# Antibody Fv variants against a DUF6966 domain-containing protein

Target, a DUF6966 domain-containing protein from Streptosporangiales: MAAPSEEDRVRRVLHALIELLERAGEPHASYAEGLRRLDSQVEEAHDRDSPELLQYAIRHILSLNGGMGSFRDVVLMNAQGVLPEQDEFYELRGQLFEAARDELR

Starting Fv, numbered sequentially along each chain: VH: EVQLVESGGGLVQPGGSLRLSCAASGFTISDSVMNWVRQAPGKGLEWVGEIRDVLSVVTTHYAESVKGRFTISRDDSKNSLYLQMNSLKTEDTAVYYCARWNSSAAFLDDDEGSKEPWGQGTTVTVSS VL: DIVMTQTPLSLSVTPGQPASISCKSSQSVVSDGYDTSLNWVLQKPGQSPQRLIYEASYRASGVPDRFSGSGSGTDFTLKISRVEAEDVGVYYCMQNDDAETFGQGTKLEIK

In silico complex, binder last:
Amino acid sequence: MAAPSEEDRVRRVLHALIELLERAGEPHASYAEGLRRLDSQVEEAHDRDSPELLQYAIRHILSLNGGMGSFRDVVLMNAQGVLPEQDEFYELRGQLFEAARDELR
Amino acid sequence: EVQLVESGGGLVQPGGSLRLSCAASGFTISDSVMNWVRQAPGKGLEWVGEIRDVLSVVTTHYAESVKGRFTISRDDSKNSLYLQMNSLKTEDTAVYYCARWNSSAAFLDDDEGSKEPWGQGTTVTVSS
Amino acid sequence: DIVMTQTPLSLSVTPGQPASISCKSSQSVVSDGYDTSLNWVLQKPGQSPQRLIYEASYRASGVPDRFSGSGSGTDFTLKISRVEAEDVGVYYCMQNDDAETFGQGTKLEIK
């Protein structure tokens, strides 16, 4: 039996972000809890085969791009400066918004 | 029923302070982007600022014209939004509205999620 | 702050005729990828403002299809294909990419 397709790009990017934020440690690991709740919403929508629930979950993800000071502007850093994870974080965050926007359309 | 009710407006001298309140019912304000918007007599709408949660982190943003003078806060246990206005100027004279507004575009095509209630407004007059 | 400039500031229209309102932003209101943070808002006489268009071209729930938005980058247009008496009020464009700023408003009246 073939593995499920990787077409659920939103969930793949969410999982990568969650893992990265947990590796980055506190205070940044705190964002992982919120992202897990969003991932659970996407999972439930898929499990129930509900386009309405999926649209709702996707819209919550898109709301993280809420202008200045939102998740869009988070930088991974500590007292010693920007963390090595920052470049990957920036890229994954952009991929999340792209994937969510593509899914809504 | 979703409702917002502002209070606390009045007459104040330049340089004074005033605190506006906004009581919300029918929804939980911590789940929403909450805003203050004002309208000076005979003028258009002017956004004052917002308060929201970003993945459980409370954030605020302000219009440049009020930065450093105004502070938005909320009390989740009272489901209430506040605007603390300090160093008031005559150009701050306006009707002040609280609103559930710009919770992002995410819900604007849904009947219930697209409801963006505004209060009736409370009048602030800054005059010597 | 991003400055939003509307033209015209006043518009008088015969019922059944089209109307068009222009909005220009002082800088791009496109954020991260494909999102365009441009909205059209109507304040009817004696009523709270209501959102008509979000993301430049999407109608909010319940908005009639005679309203349409278009544009990208810094130039945006609201069109009403056939103006009705209930459309009177002040129309604002508003960006929410960096803080929020409204245009000056365009008052629409029936001729």

All structures and binding outcomes are computed predictions, untested by experiment.

## 1. Light-chain Ser37Tyr

Against the starting design, light-chain Ser37Tyr is predicted to give a better binder, and it is carried forward. The starting Fv cannot be placed reliably on the target. In the variant, Tyr37 hydrogen-bonds to target Asn65 and lies against Gly67 and Arg72. Its ring probably reaches loop surface that serine is too short to cover, while still offering a hydroxyl.

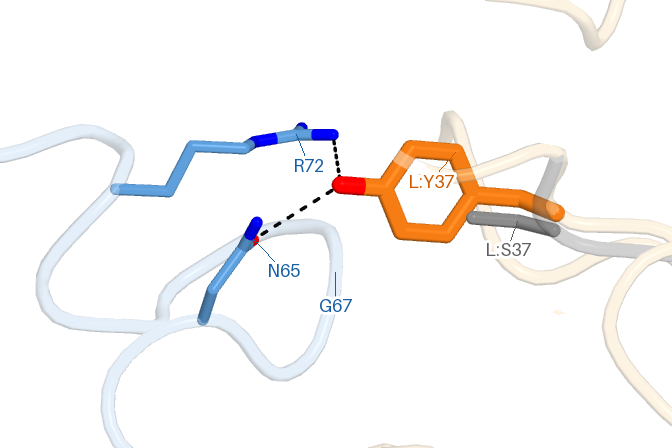
Light-chain Ser37Tyr (old side chain gray, new orange) with target Asn65, Gly67 and Arg72 (blue), the old binder superposed on the new pose. In every panel, a dashed line is a polar contact in that particular model; the text goes by what most predictions agree on, which may be fewer bonds.

## 2. Heavy-chain Leu55Ile and light-chain Tyr37Val

With heavy-chain Leu55Ile and light-chain Tyr37Val, predicted binding is down, and neither is kept. Leu55 sits among target Tyr31, Gly34, Leu35, Leu64 and Phe71, whereas the variant has no dependable binding mode. Beta-branched isoleucine may fit this hydrophobic patch less well, and valine lacks the hydroxyl that reaches target Asn65. Either substitution could be responsible.

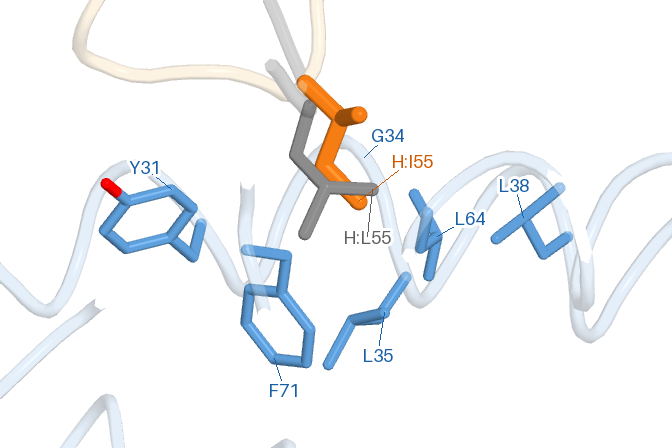
Heavy-chain Leu55Ile with target Tyr31, Gly34, Leu35, Leu38, Leu64 and Phe71.

## 3. Heavy-chain Phe107Ile and light-chain Asp35Ser

The variant with heavy-chain Phe107Ile and light-chain Asp35Ser underperforms the best design so far in modelled binding and is set aside. Phe107 rests against target Arg59 and His60, and Asp35 forms a salt bridge with target Arg101. After substitution, the Fv's placement is uncertain, perhaps through loss of the ring, the charge or both.

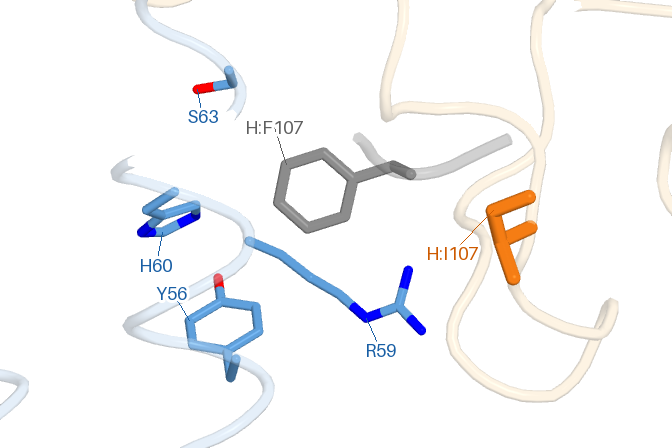
Heavy-chain Phe107Ile, superposed on the earlier design's pose, with target Tyr56, Arg59, His60 and Ser63.

## 4. Light-chain Glu100Pro

The light-chain Glu100Pro variant is expected to perform better than the best design so far and replaces it. Glu100 makes no persistent target contact. Pro100 only grazes target Met68, but heavy-chain framework Trp47 now settles against that methionine. The benefit may be indirect, with proline stiffening CDR-L3 or removing a charge near a hydrophobic side chain.

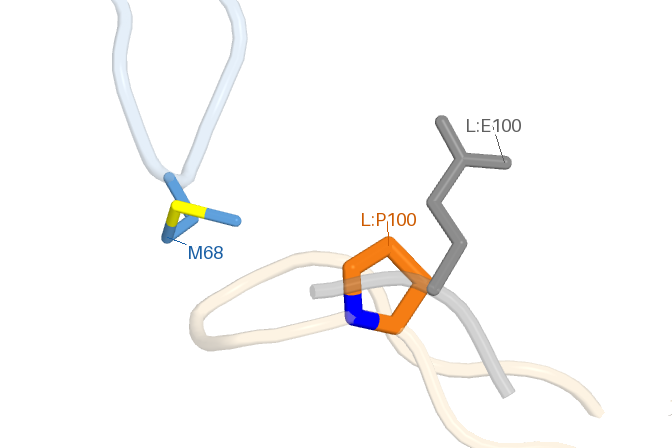
Light-chain Glu100Pro with target Met68.

## 5. Heavy-chain Ala105Lys

Against the best design so far, heavy-chain Ala105Lys is predicted to give a far poorer binder and is not kept. Ala105 has no consistent partner on the target, and the variant yields no trustworthy complex. The contacts do not explain the drop.

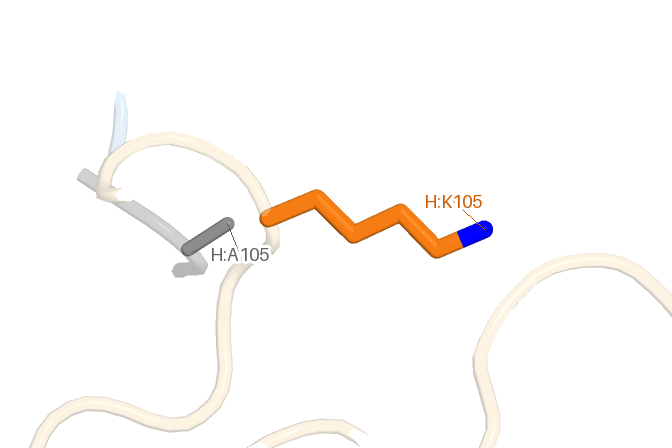
Heavy-chain Ala105Lys, with no target residue close enough to draw.

## 6. Heavy-chain Ala106Tyr

For heavy-chain Ala106Tyr, computed binding is sharply down, and the variant is dropped. Ala106 contacts target Arg59 and Leu62, and its backbone hydrogen-bonds to Arg59. With tyrosine, no reliable binding mode emerges, suggesting that this version of the Fv does not readily accommodate the larger ring.

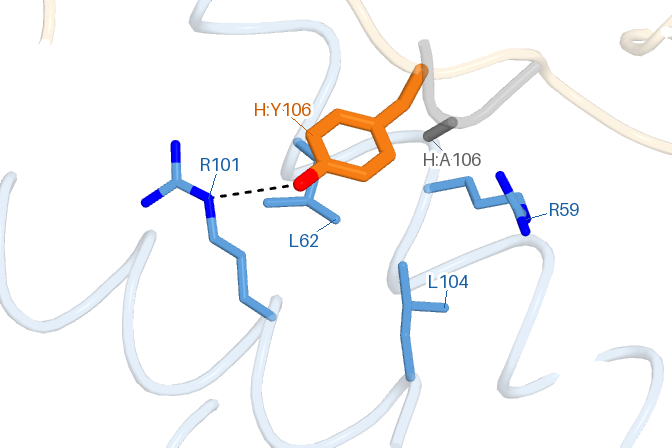
Heavy-chain Ala106Tyr with target Arg59, Leu62, Arg101 and Leu104.

## 7. Heavy-chain Ser56Gly and Ala106Tyr

The variant with heavy-chain Ser56Gly and Ala106Tyr outperforms the best design so far in predicted binding, and both substitutions are carried forward. Gly56 gives up serine's hydrogen bond to target Arg37. Tyr106 loses the backbone bond to target Arg59 but extends its packing from Arg59 and Leu62 to Leu104. Light-chain Tyr37 gains hydrogen bonds to the target backbone at Asn65 and Gly67. Meanwhile, heavy-chain Phe107 leaves target Arg59, and light-chain Asp32 loses its bond to target Asn65.

Since Ala106Tyr alone fares poorly, glycine's flexibility may let the Fv settle in a way that admits the ring. Ser56Gly is not tested alone.

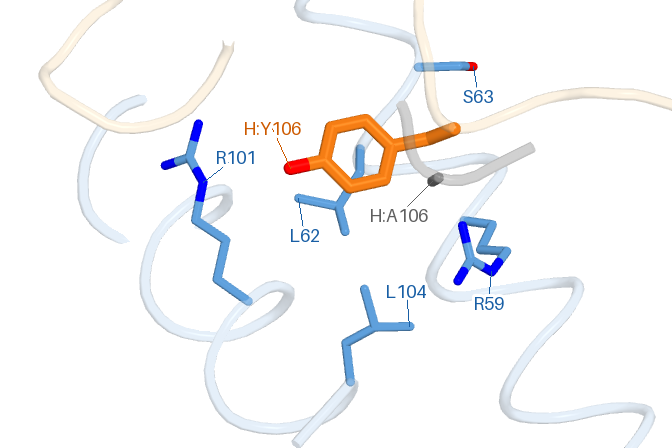
Heavy-chain Ala106Tyr with target Arg59, Leu62, Ser63, Arg101 and Leu104.

## 8. Light-chain Asn96Thr and Asp97Tyr

The variant with light-chain Asn96Thr and Asp97Tyr is predicted to perform worse than the best design so far and is discarded. A backbone hydrogen bond with target Met68 shifts from position 96 to 97, and Asp97's salt bridge with target Arg72 disappears. Light-chain Ser31 also loses its hydrogen bond to that arginine. Poorer pairing with Arg72 is a plausible cause, although the substitutions are not separated here.

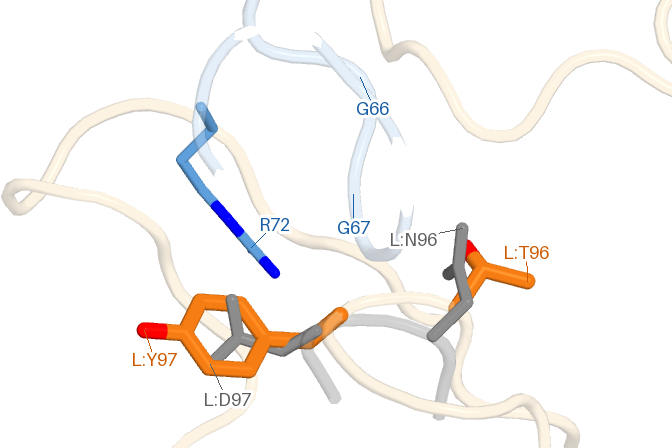
Light-chain Asn96Thr and Asp97Tyr with target Gly66, Gly67 and Arg72.

## 9. Heavy-chain Tyr106Phe and Phe107Thr

Heavy-chain Tyr106Phe and Phe107Thr are predicted to give a poorer binder than the best design so far, which stands. Phe106 keeps contact with target Leu62 and Leu104 but loses Arg59. Phe107 covers target Tyr56, His60 and Ser63, whereas Thr107 makes no lasting contact. Reduced coverage of this helix probably matters, but neither substitution can be singled out.

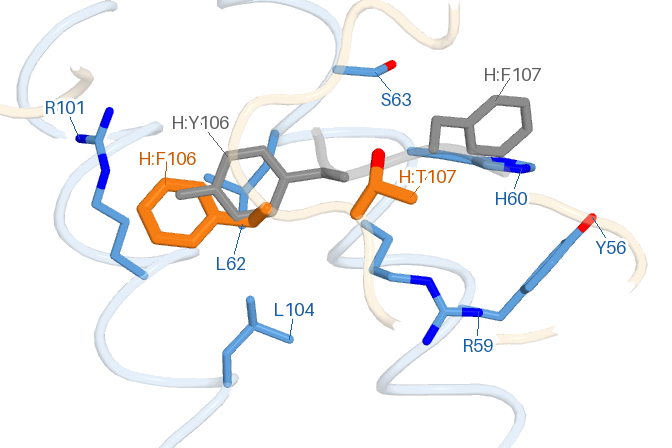
Heavy-chain Tyr106Phe and Phe107Thr with target Tyr56, Arg59, His60, Leu62, Ser63, Arg101 and Leu104.

## 10. Light-chain Asp97Leu

For light-chain Asp97Leu, modelled binding is down, so aspartate stays. Like tyrosine in variant 8, leucine keeps the backbone hydrogen bond to target Arg72, takes over light-chain Asn96's bond with target Met68, and forfeits the salt bridge. The shared pattern suggests that a negative charge is valuable opposite this arginine.

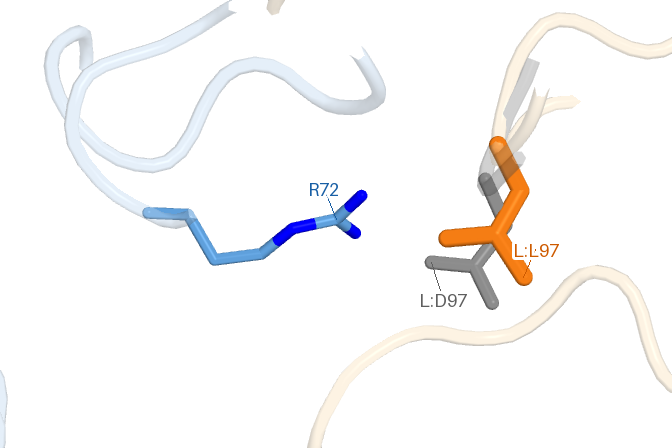
Light-chain Asp97Leu with target Arg72.

## 11. Heavy-chain Ser103Asp and light-chain Asp98Ser

The variant with heavy-chain Ser103Asp and light-chain Asp98Ser outperforms the best design so far in computed binding, and both are kept. Ser103 simply rests on target Gly66, while Asp103 also reaches Gly67 and hydrogen-bonds to it through both backbone and side chain. Glycine leaves its backbone accessible, which probably suits a short acceptor such as aspartate. Light-chain Tyr37 gains a bond to the target Gly66 backbone and loses those to Gly67 and the Asn65 side chain. Light-chain residue 98 only brushes target Met68 before and after.

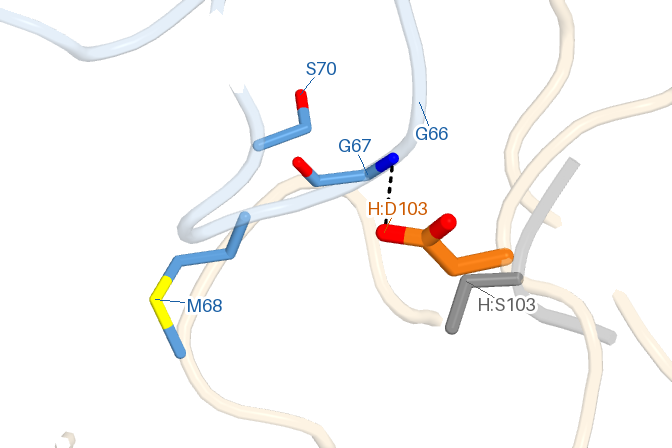
Heavy-chain Ser103Asp with target Gly66, Gly67, Met68 and Ser70.

## 12. Heavy-chain Tyr106Phe

The heavy-chain Tyr106Phe variant is expected to perform worse than the best design so far, so tyrosine remains. Tyr106 lies across target Arg59, Leu62, Ser63 and Leu104, whereas Phe106 merely skims Ser63. The hydroxyl may help seat the ring on this partly polar surface, although it has no modelled hydrogen bond to the target.

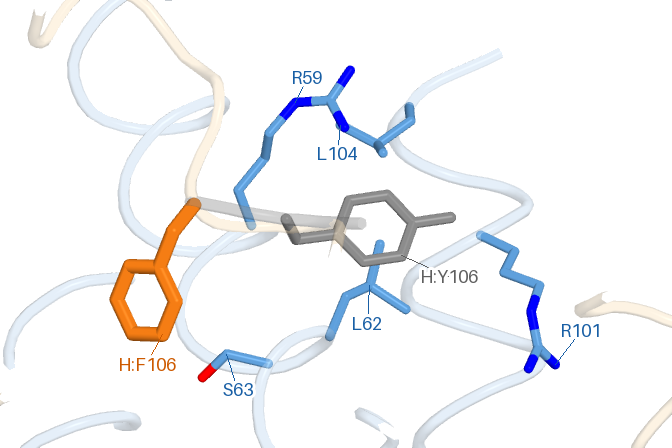
Heavy-chain Tyr106Phe with target Arg59, Leu62, Ser63, Arg101 and Leu104.

## 13. Light-chain Ser98Asp

Against the best design so far, light-chain Ser98Asp is predicted to leave binding about unchanged, and serine is retained. Either residue makes only marginal contact with target Met68, although heavy-chain His61 loses contact with target Gly69. This neutral reversion points to heavy-chain Ser103Asp as the source of the gain in variant 11.

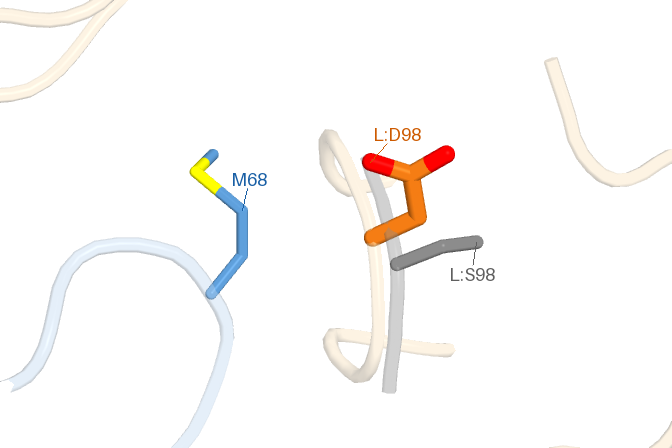
Light-chain Ser98Asp with target Met68.

## 14. Light-chain Ala99Ser

For light-chain Ala99Ser, predicted binding is essentially flat, and alanine stays. Both small side chains sit at the fringe of target Met68, where an added hydroxyl appears to offer little.

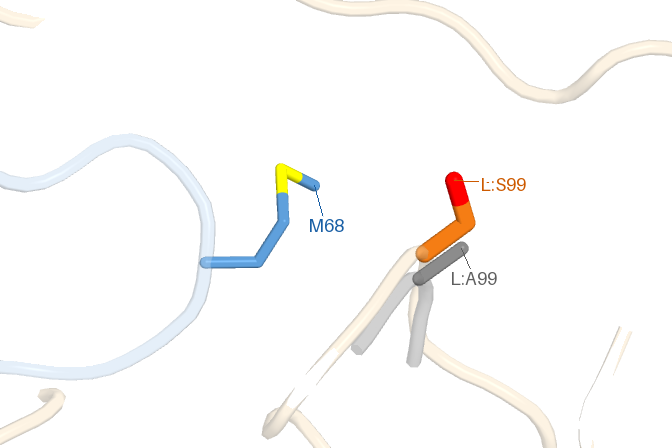
Light-chain Ala99Ser with target Met68.

## 15. Heavy-chain Ala105Lys

The heavy-chain Ala105Lys variant outperforms the best design so far in modelled binding and is adopted. Alanine and lysine alike only graze target Arg59, so the contacts do not account for the gain. The same substitution fares far worse in variant 5. The intervening changes, including nearby heavy-chain Asp103 and Tyr106, may give CDR-H3 a charge balance or shape that suits lysine.

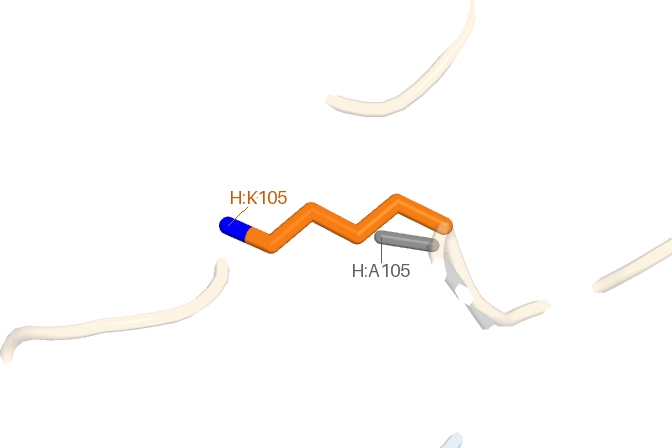
Heavy-chain Ala105Lys, with no target residue near enough to show.

## The final design and what the target favors

The best design overall is variant 15: VH: EVQLVESGGGLVQPGGSLRLSCAASGFTISDSVMNWVRQAPGKGLEWVGEIRDVLGVVTTHYAESVKGRFTISRDDSKNSLYLQMNSLKTEDTAVYYCARWNDSKYFLDDDEGSKEPWGQGTTVTVSS VL: DIVMTQTPLSLSVTPGQPASISCKSSQSVVSDGYDTYLNWVLQKPGQSPQRLIYEASYRASGVPDRFSGSGSGTDFTLKISRVEAEDVGVYYCMQNDSAPTFGQGTKLEIK

Its predicted binding is far better than that of the starting Fv, and its interface is modelled with confidence. It carries heavy-chain Ser56Gly, Ser103Asp, Ala105Lys and Ala106Tyr, with light-chain Ser37Tyr, Asp98Ser and Glu100Pro.

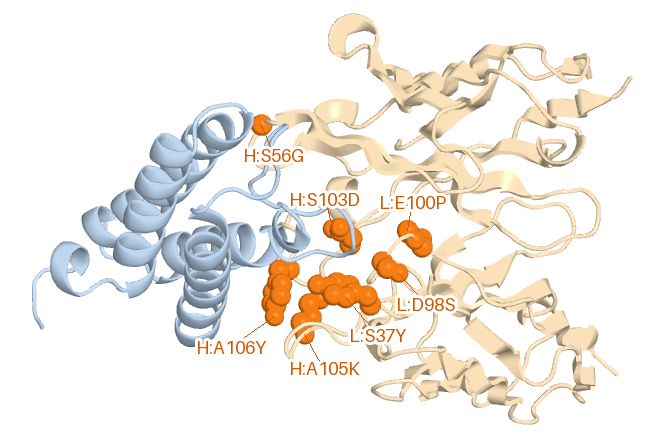
The final complex, with the target pale blue, the binder pale orange and side chains that differ from the start as orange spheres.

Along the target loop from Asn65 to Ser70, the predictions favor partners for the exposed backbone: tyrosine at light-chain 37, aspartate at heavy-chain 103 and the main chain of light-chain Asn96. Heavy-chain Trp47 and His61 supply rings against target Met68, with proline preferred to glutamate nearby at light-chain 100. An acidic residue at light-chain 97 complements target Arg72.

On the helices, the predictions favor hydrophobic and aromatic coverage. Heavy-chain Leu55, flanked by Val54 and Val57, occupies the patch around target Tyr31 and Phe71. Heavy-chain Tyr106 spans target Arg59, Leu62, Ser63 and Leu104, and is favored only in designs that also carry heavy-chain Gly56.

The predictions argue against replacing light-chain Asp97 with a bulky neutral residue or removing the hydroxyl of heavy-chain Tyr106. Beta-branched residues at heavy-chain 55 and 107 or light-chain 37, and serine for light-chain Asp35, also look unfavorable, though only paired substitutions support this. Light-chain 98 and 99 tolerate the small changes tried. Large residues at heavy-chain 105 and 106 depend on the surrounding sequence and are worth reassessing when it changes.